# Fitting a minibinder to the strands and helices of an ArsR-type protein

A lone tyrosine, the only aromatic residue in this binding site, sits on a helix just past a cluster of aspartates. It belongs to the target, an HTH arsR-type domain-containing protein from Eubacteriales.

Target sequence: MKDVLVLRDLDGIKAISHPYRLEILESFGDEPLCAKQLSEMLGEPHAKINYHIKTLLGAGILELVEEKIKSGIIEKYYLPVAKMIVIDKSILNSNNDSVVQTLNQASISLFEKISEDFYRAAENNEIKSKHVRHYNEFYLTEDEARELMDALDDKLYEILKNKNVKDRENVRPYNITFISTPDIRRERNIKK

Starting minibinder, 63 residues: SPSRRPPASPEEARAATERADAILRDLGTTPKHTKSEIMDKLFEIGAIARGNGVDYLQMIYPL

This is the structural model for those sequences.
């Protein structure tokens, strides 16, 4: 299993821009899984699982790592090719509608994953009130919104430096997410 | 913002992209890092890109 698989084309990006395929990929740990195990874990039919496995294999995101014969049937075992997948959009044409739509879908799929982790924190009574904040009375240009996100990332880099060691006392893993989008509903009402 | 700097020249932006590509290439060829270490290296790529006005890297899917 590689450290990172870098996706630089639309076909690879599309393969992970589906919430269900992300859910399949996240079902793997360090162990190979077959379609039957995935079907049981996800509560979905084998045919649906195999269709998505075929898509992920064709994109080079999953690989076949073992076959076992069980009661006269070949049982195929798969594993993700990497520990992380990264989208590199630096060589994509951002003026292309298909590129924009594909990257948009990738963002939606990531947000769904983030939302699931947030719900798990809620279910375990781990949401802290000062760690969830919402601001909606600010009006920014596109450049100002970008500068805001860059400034937050710079501060995160400063604070999180050397915080990648999990054997320190009293540490726990954190999900840290910042999201800024235009308020489409409020913008629509202003234009009335 | 007191940390704002002038836009990178085309040469500086290209150099930043090349540095970021080198880090990604190392991650893609050697299966030696933990997910935590990989995330740190991806965070470094982000800092390089921001420091030079490069829109380089976008989405991270830990598996």

Each candidate carried one mutation and was compared with the parent, the best design up to that point. All structures here were modeled, and every effect on binding is a computed estimate that no experiment has checked.

## The helix around target Y157

F43Y, in the binder's second helix, was computed to be neutral and was not kept. The new hydroxyl allowed a hydrogen bond to target D154, and the ring lay against target D154 and Y157. The starting design could not be placed reliably on the target, so there were no earlier contacts to compare.

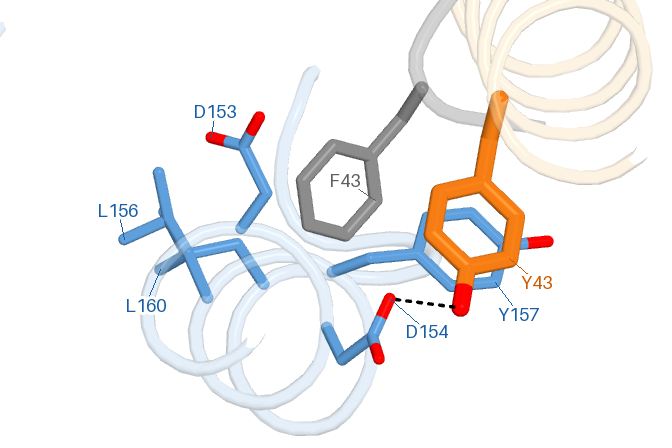
F43Y near target D154, L156 and Y157, with the old side chain in gray, the new one in orange and target residues in blue. Throughout, dashed lines are the polar contacts of just the one model drawn; a bond that most other predictions lack is treated as absent in the text.

A47I, one turn along the same helix, was predicted to destabilize the complex. Neither this candidate nor its parent settled into a trustworthy binding position, which left no contacts to explain the result. The starting design remained the parent.

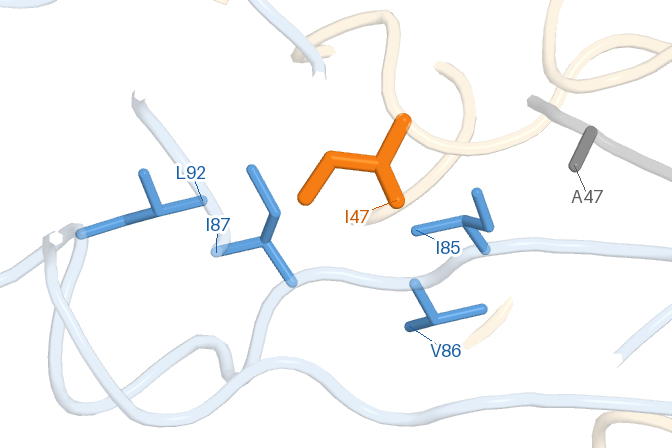
A47I with target I85, V86, I87 and L92, the old binder overlaid on the new pose.

## Along the target's strands

G28E, in the binder's first helix, was computed to be strongly favorable, and this candidate became the parent. The binder now had a defined position, with E28 resting on target V6 and forming a salt bridge to target R8. Glutamate offers both a short hydrocarbon stem and a charged tip, a plausible match for neighboring valine and arginine. Replacing a flexible glycine may also have steadied the helix.

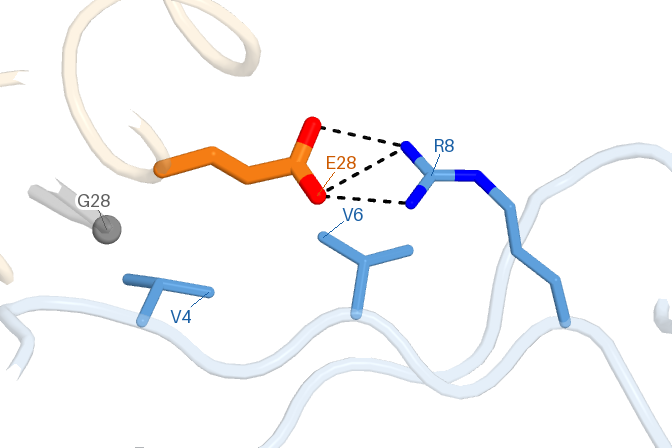
G28E beside target V4, V6 and R8.

D21I, earlier in that helix, was computed to be unfavorable. The aspartate had formed a salt bridge with target K89, whereas isoleucine found no lasting partner. Binder Y56 also shifted from target K89 to S90. Losing the charge pair probably outweighed the hydrogen bonds that appeared elsewhere, around target N164.

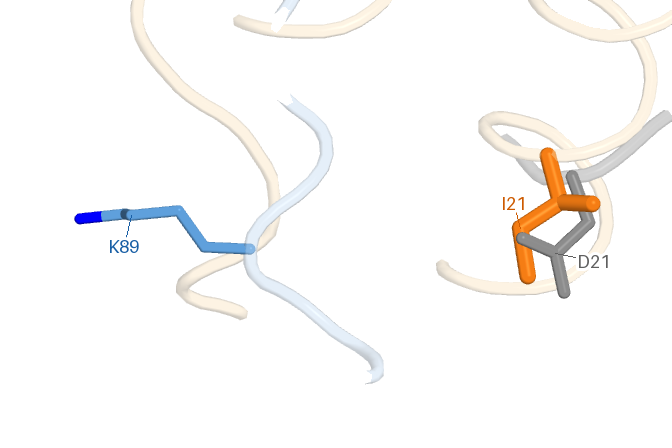
D21I and target K89.

In the binder's strand, P62A was predicted to destabilize the complex. Proline had only grazed target E26, K83 and M84, while alanine packed against M84. Nearby, binder M59 traded target L92 for S107. These contacts gave no clear reason for the setback, though proline's rigidity may have helped shape the end of the strand.

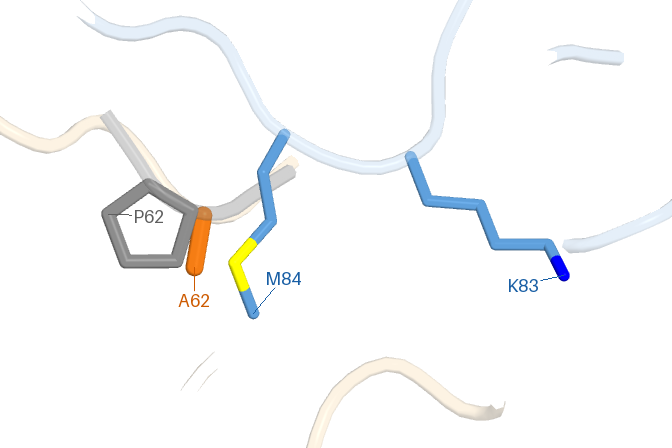
P62A next to target K83 and M84.

The first-helix mutation L24F was computed to be unfavorable. Phenylalanine kept leucine's contact with target V6 and also reached target V86, but binder L27 stopped packing against target V4, as did binder Y61 against target I85. The larger ring may have gained its reach at the expense of the surrounding fit.

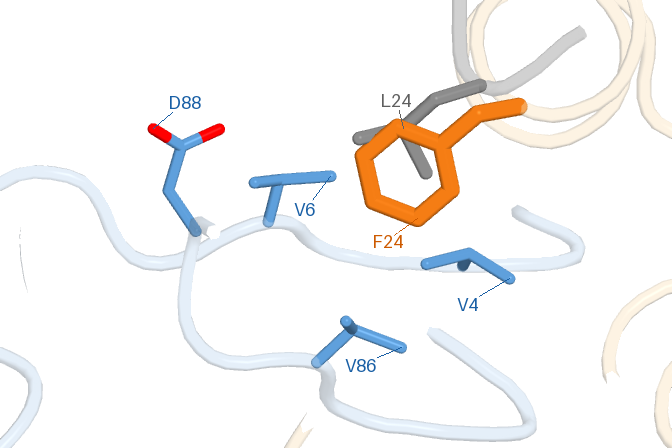
L24F among target V4, V6, V86 and D88.

## Charged side chains on the binder's second helix

R50L was predicted to destabilize the complex. Arginine had lain against target D150 and formed salt bridges with target D153 and D154. Leucine touched those same aspartates and target Y157, but could not pair with a charge. Covering carboxylates with a nonpolar group tends to be costly, because they lose water and get no polar partner in return, and that probably applied here.

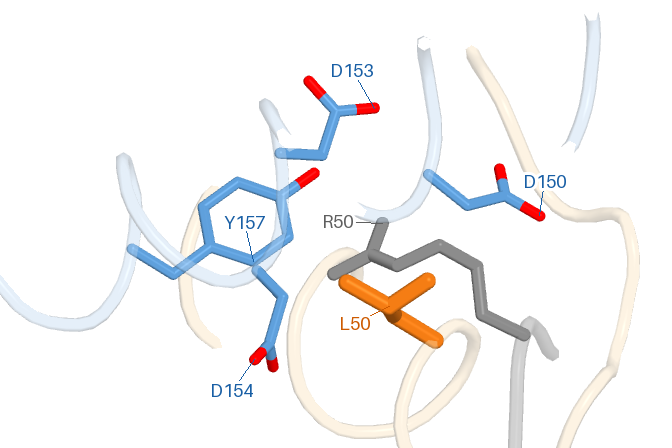
R50L facing target D150, D153, D154 and Y157.

Near the start of the helix, K35L was computed to be unfavorable. Lysine had packed against target K83 and M84, while leucine retained only M84. A lysine has a long hydrocarbon chain beneath its charge, and that reach may have been what this position needed. The parent still carried G28E alone.

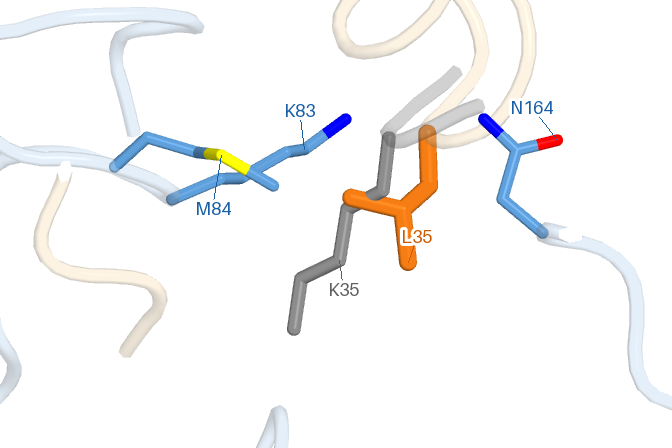
K35L with target K83, M84 and N164.

## Around the target's N-terminus and K83

P31S, in the loop between the binder's helices, was predicted to stabilize the complex greatly, and it joined G28E in the parent. Proline had merely brushed target M1, K2 and D3. Serine made a hydrogen bond through its backbone to target K83, and neighboring binder T30 gained hydrogen bonds to target D3, including a backbone pairing. Proline lacks an amide hydrogen and restricts the chain, so removing it probably freed the loop to meet these partners.

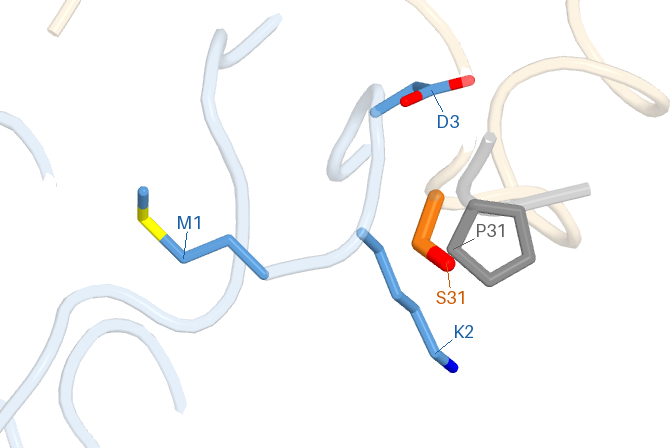
P31S near target M1, K2 and D3.

Next door, K32R was predicted to leave stability about the same and was not carried forward. Lysine and arginine each hydrogen-bonded to target D3 through the binder's backbone, an interaction that presumably depended little on which long, basic side chain was attached.

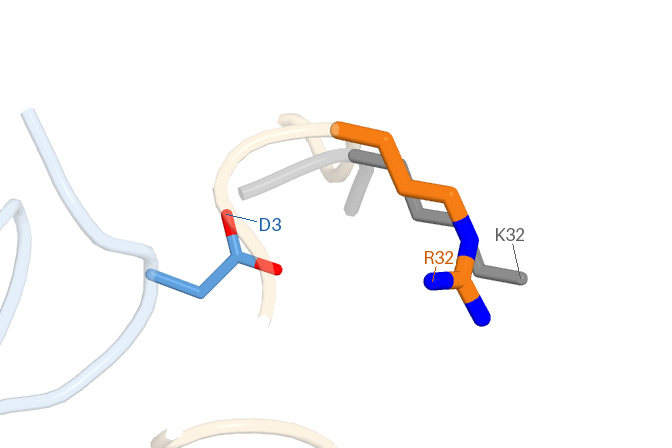
K32R alongside target D3.

The candidate with K35N, in the second helix, was computed to be unfavorable. Asparagine held on to target M84 but lost target K83, and a salt bridge gained between binder R50 and target D153 did not make up the difference. A polar and a nonpolar replacement had now given up the same contact, which suggested that lysine's length mattered, although its charge could also have contributed.

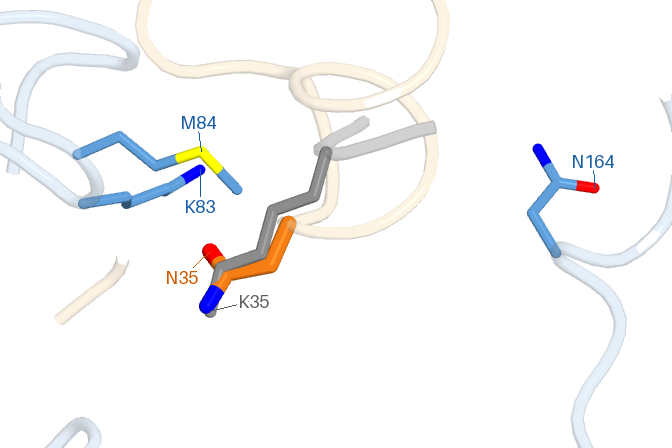
K35N with target K83, M84 and N164.

## The binder's strand and the loop leading into it

L57P was predicted to stabilize the complex and was added to the parent. In this loop, leucine had touched only target L92, whereas proline nestled against target K89, L92 and N93. Its ring may also have held the backbone in a suitable shape just ahead of the strand. Set beside P31S, the result showed how much the computed value of a proline depended on its location.

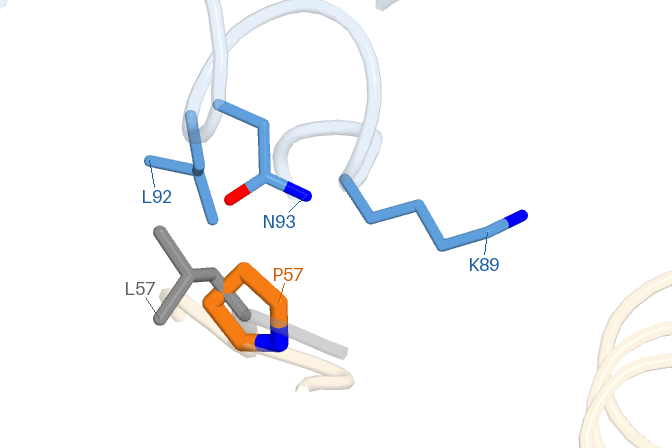
L57P against target K89, L92 and N93.

Within the strand, Y61F was computed to be neutral, so tyrosine stayed. Either ring sat among target I16, L22, I85 and I87, with the backbone hydrogen-bonded to that of target I85. Phenylalanine also reached target L110. The ring and the strand pairing seemed to matter more than the hydroxyl in this hydrophobic patch.

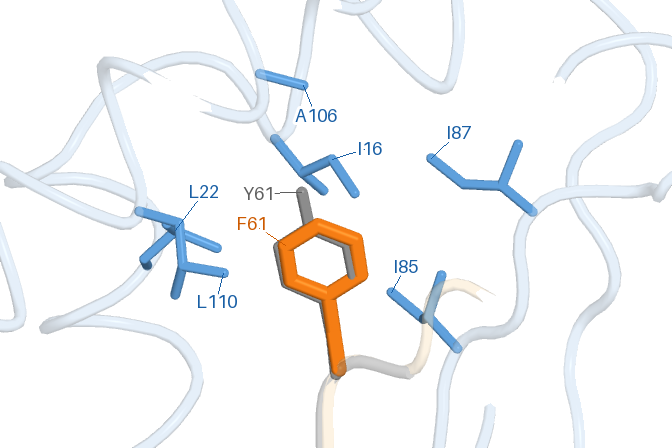
Y61F among target I16, L22, I85, I87 and L110.

## The target's helices and adjoining loop

F43I, in the binder's second helix, made no appreciable difference to predicted stability and was set aside. Phenylalanine had contacted target L156 and Y157, and isoleucine kept only Y157. Together with the earlier tyrosine candidate, this suggested that several bulky side chains could serve here, aromatic or not.

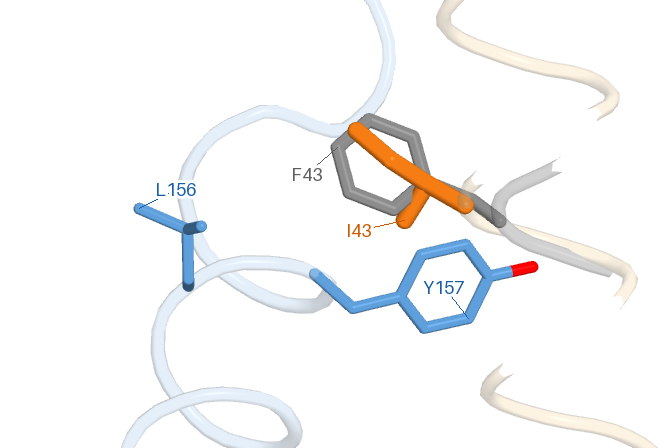
F43I beside target L156 and Y157.

The strand mutation M59R was computed to be neutral, leaving the parent as it was. Arginine preserved the backbone pairing with target I87 and the packing against target I87 and L92. It exchanged methionine's contact with target A106 for a hydrogen bond to target S107. Its long stem apparently stood in for methionine while its tip found a polar partner.

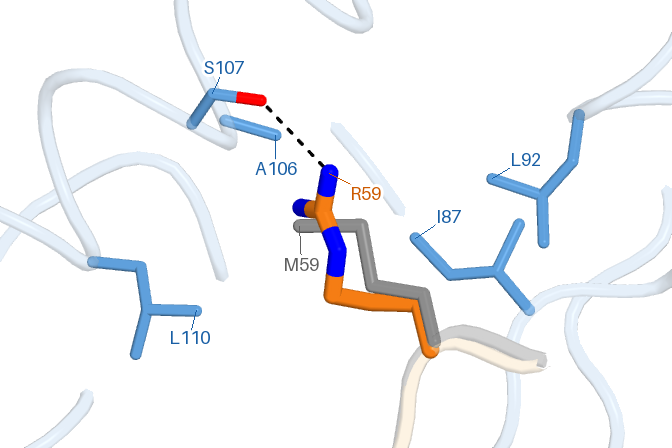
M59R with target I87, L92, A106 and S107.

With A47V, in the second helix, the complex was predicted to be about as stable as before, and alanine was retained. Alanine had packed against target Y157, while valine only skimmed target D154. Extra bulk had brought no benefit with either valine or isoleucine, although they were tried in different parents.

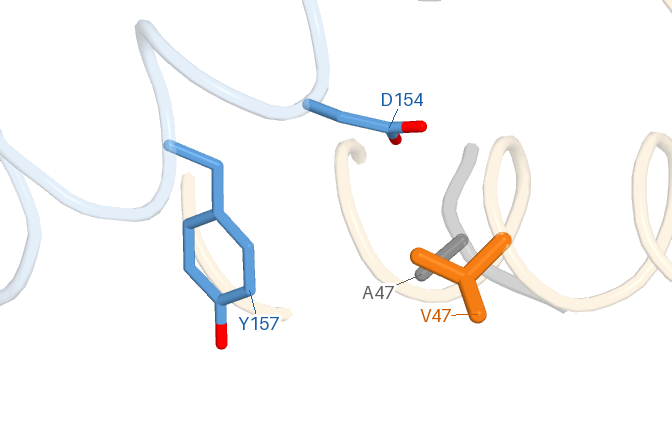
A47V near target D154 and Y157.

S36Q, earlier in that helix, was computed to be neither favorable nor unfavorable and was not adopted. Serine had simply rested against target N164. Glutamine also reached target N162 and hydrogen-bonded to the backbone of target K163 and N164, while binder F43 lost touch with target L156. Hydrogen bonds on a loop often just replace bonds to water, which may explain the even trade.

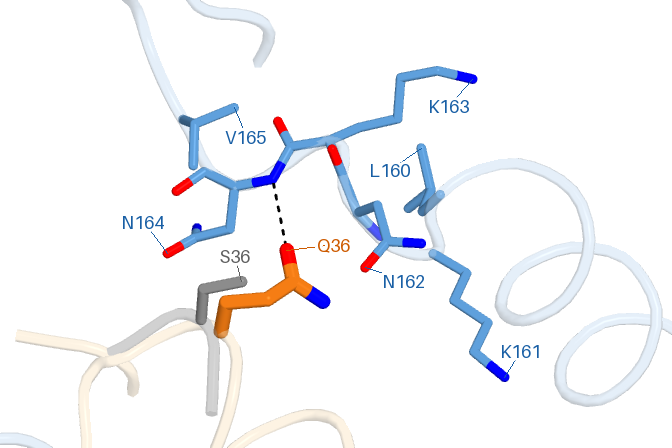
S36Q along target residues L160 to V165.

R4K, in the binder's N-terminal loop, was predicted to have little effect, and the parent kept its arginine. That side chain had formed a salt bridge with target D150 but also sat near the like charge of target R146. Lysine made no persistent contact, so an attraction and a repulsion may have disappeared together.

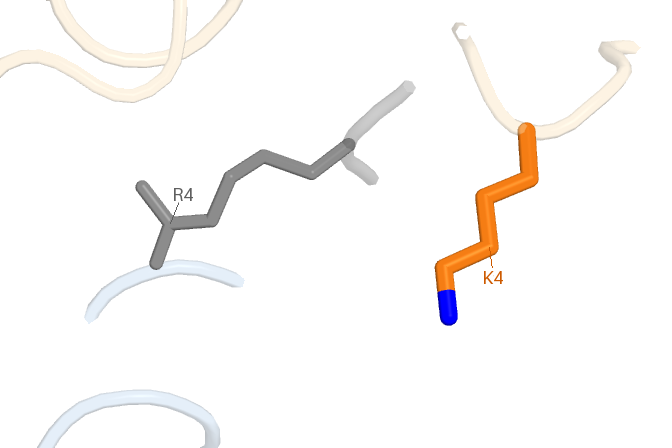
R4K with the old binder overlaid on the new pose and no target residue near enough to draw.

## The interface as a whole

The best design combined G28E, P31S and L57P. It was computed to be far more favorable than the start, and its interface was modeled with confidence.

Final sequence: SPSRRPPASPEEARAATERADAILRDLETTSKHTKSEIMDKLFEIGAIARGNGVDYPQMIYPL

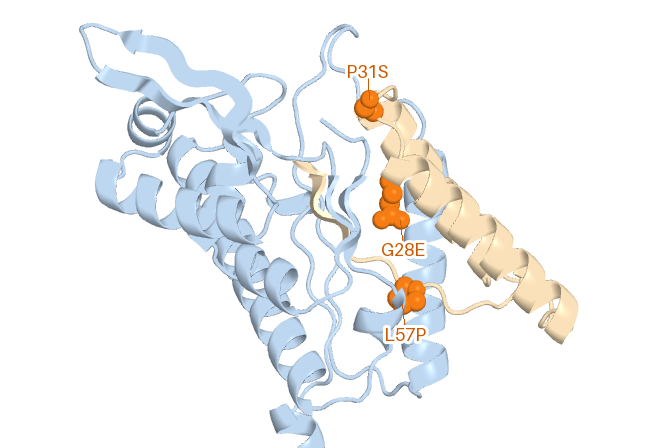
The whole final complex, with the target in pale blue, the binder in pale orange and side chains that differ from the start as orange spheres.

The predictions favored a binder that met this target backbone to backbone. Binder M59, Y61 and L63 paired with target I87, I85 and K83, while binder L27 and T30 paired with target V4 and D3. Along the binder's strand, a long side chain at 59 and an aromatic ring at 61 suited the hydrophobic surface. The largest computed gains came from glutamate at binder position 28, facing target V6 and R8, and serine at 31, with a backbone free to hydrogen-bond. Proline at 57 added a further gain against the target helix bearing L92.

Elsewhere on the binder, the predictions favored keeping an acid at 21 for target K89, arginine at 50 for the target's aspartates, lysine at 35 and proline at 62. Binder positions 4, 32, 36 and 43 tolerated the alternatives tried. The changes to avoid were nonpolar replacements for the charges at 21 and 50, shorter side chains at 35, and added bulk such as phenylalanine at 24 or isoleucine at 47.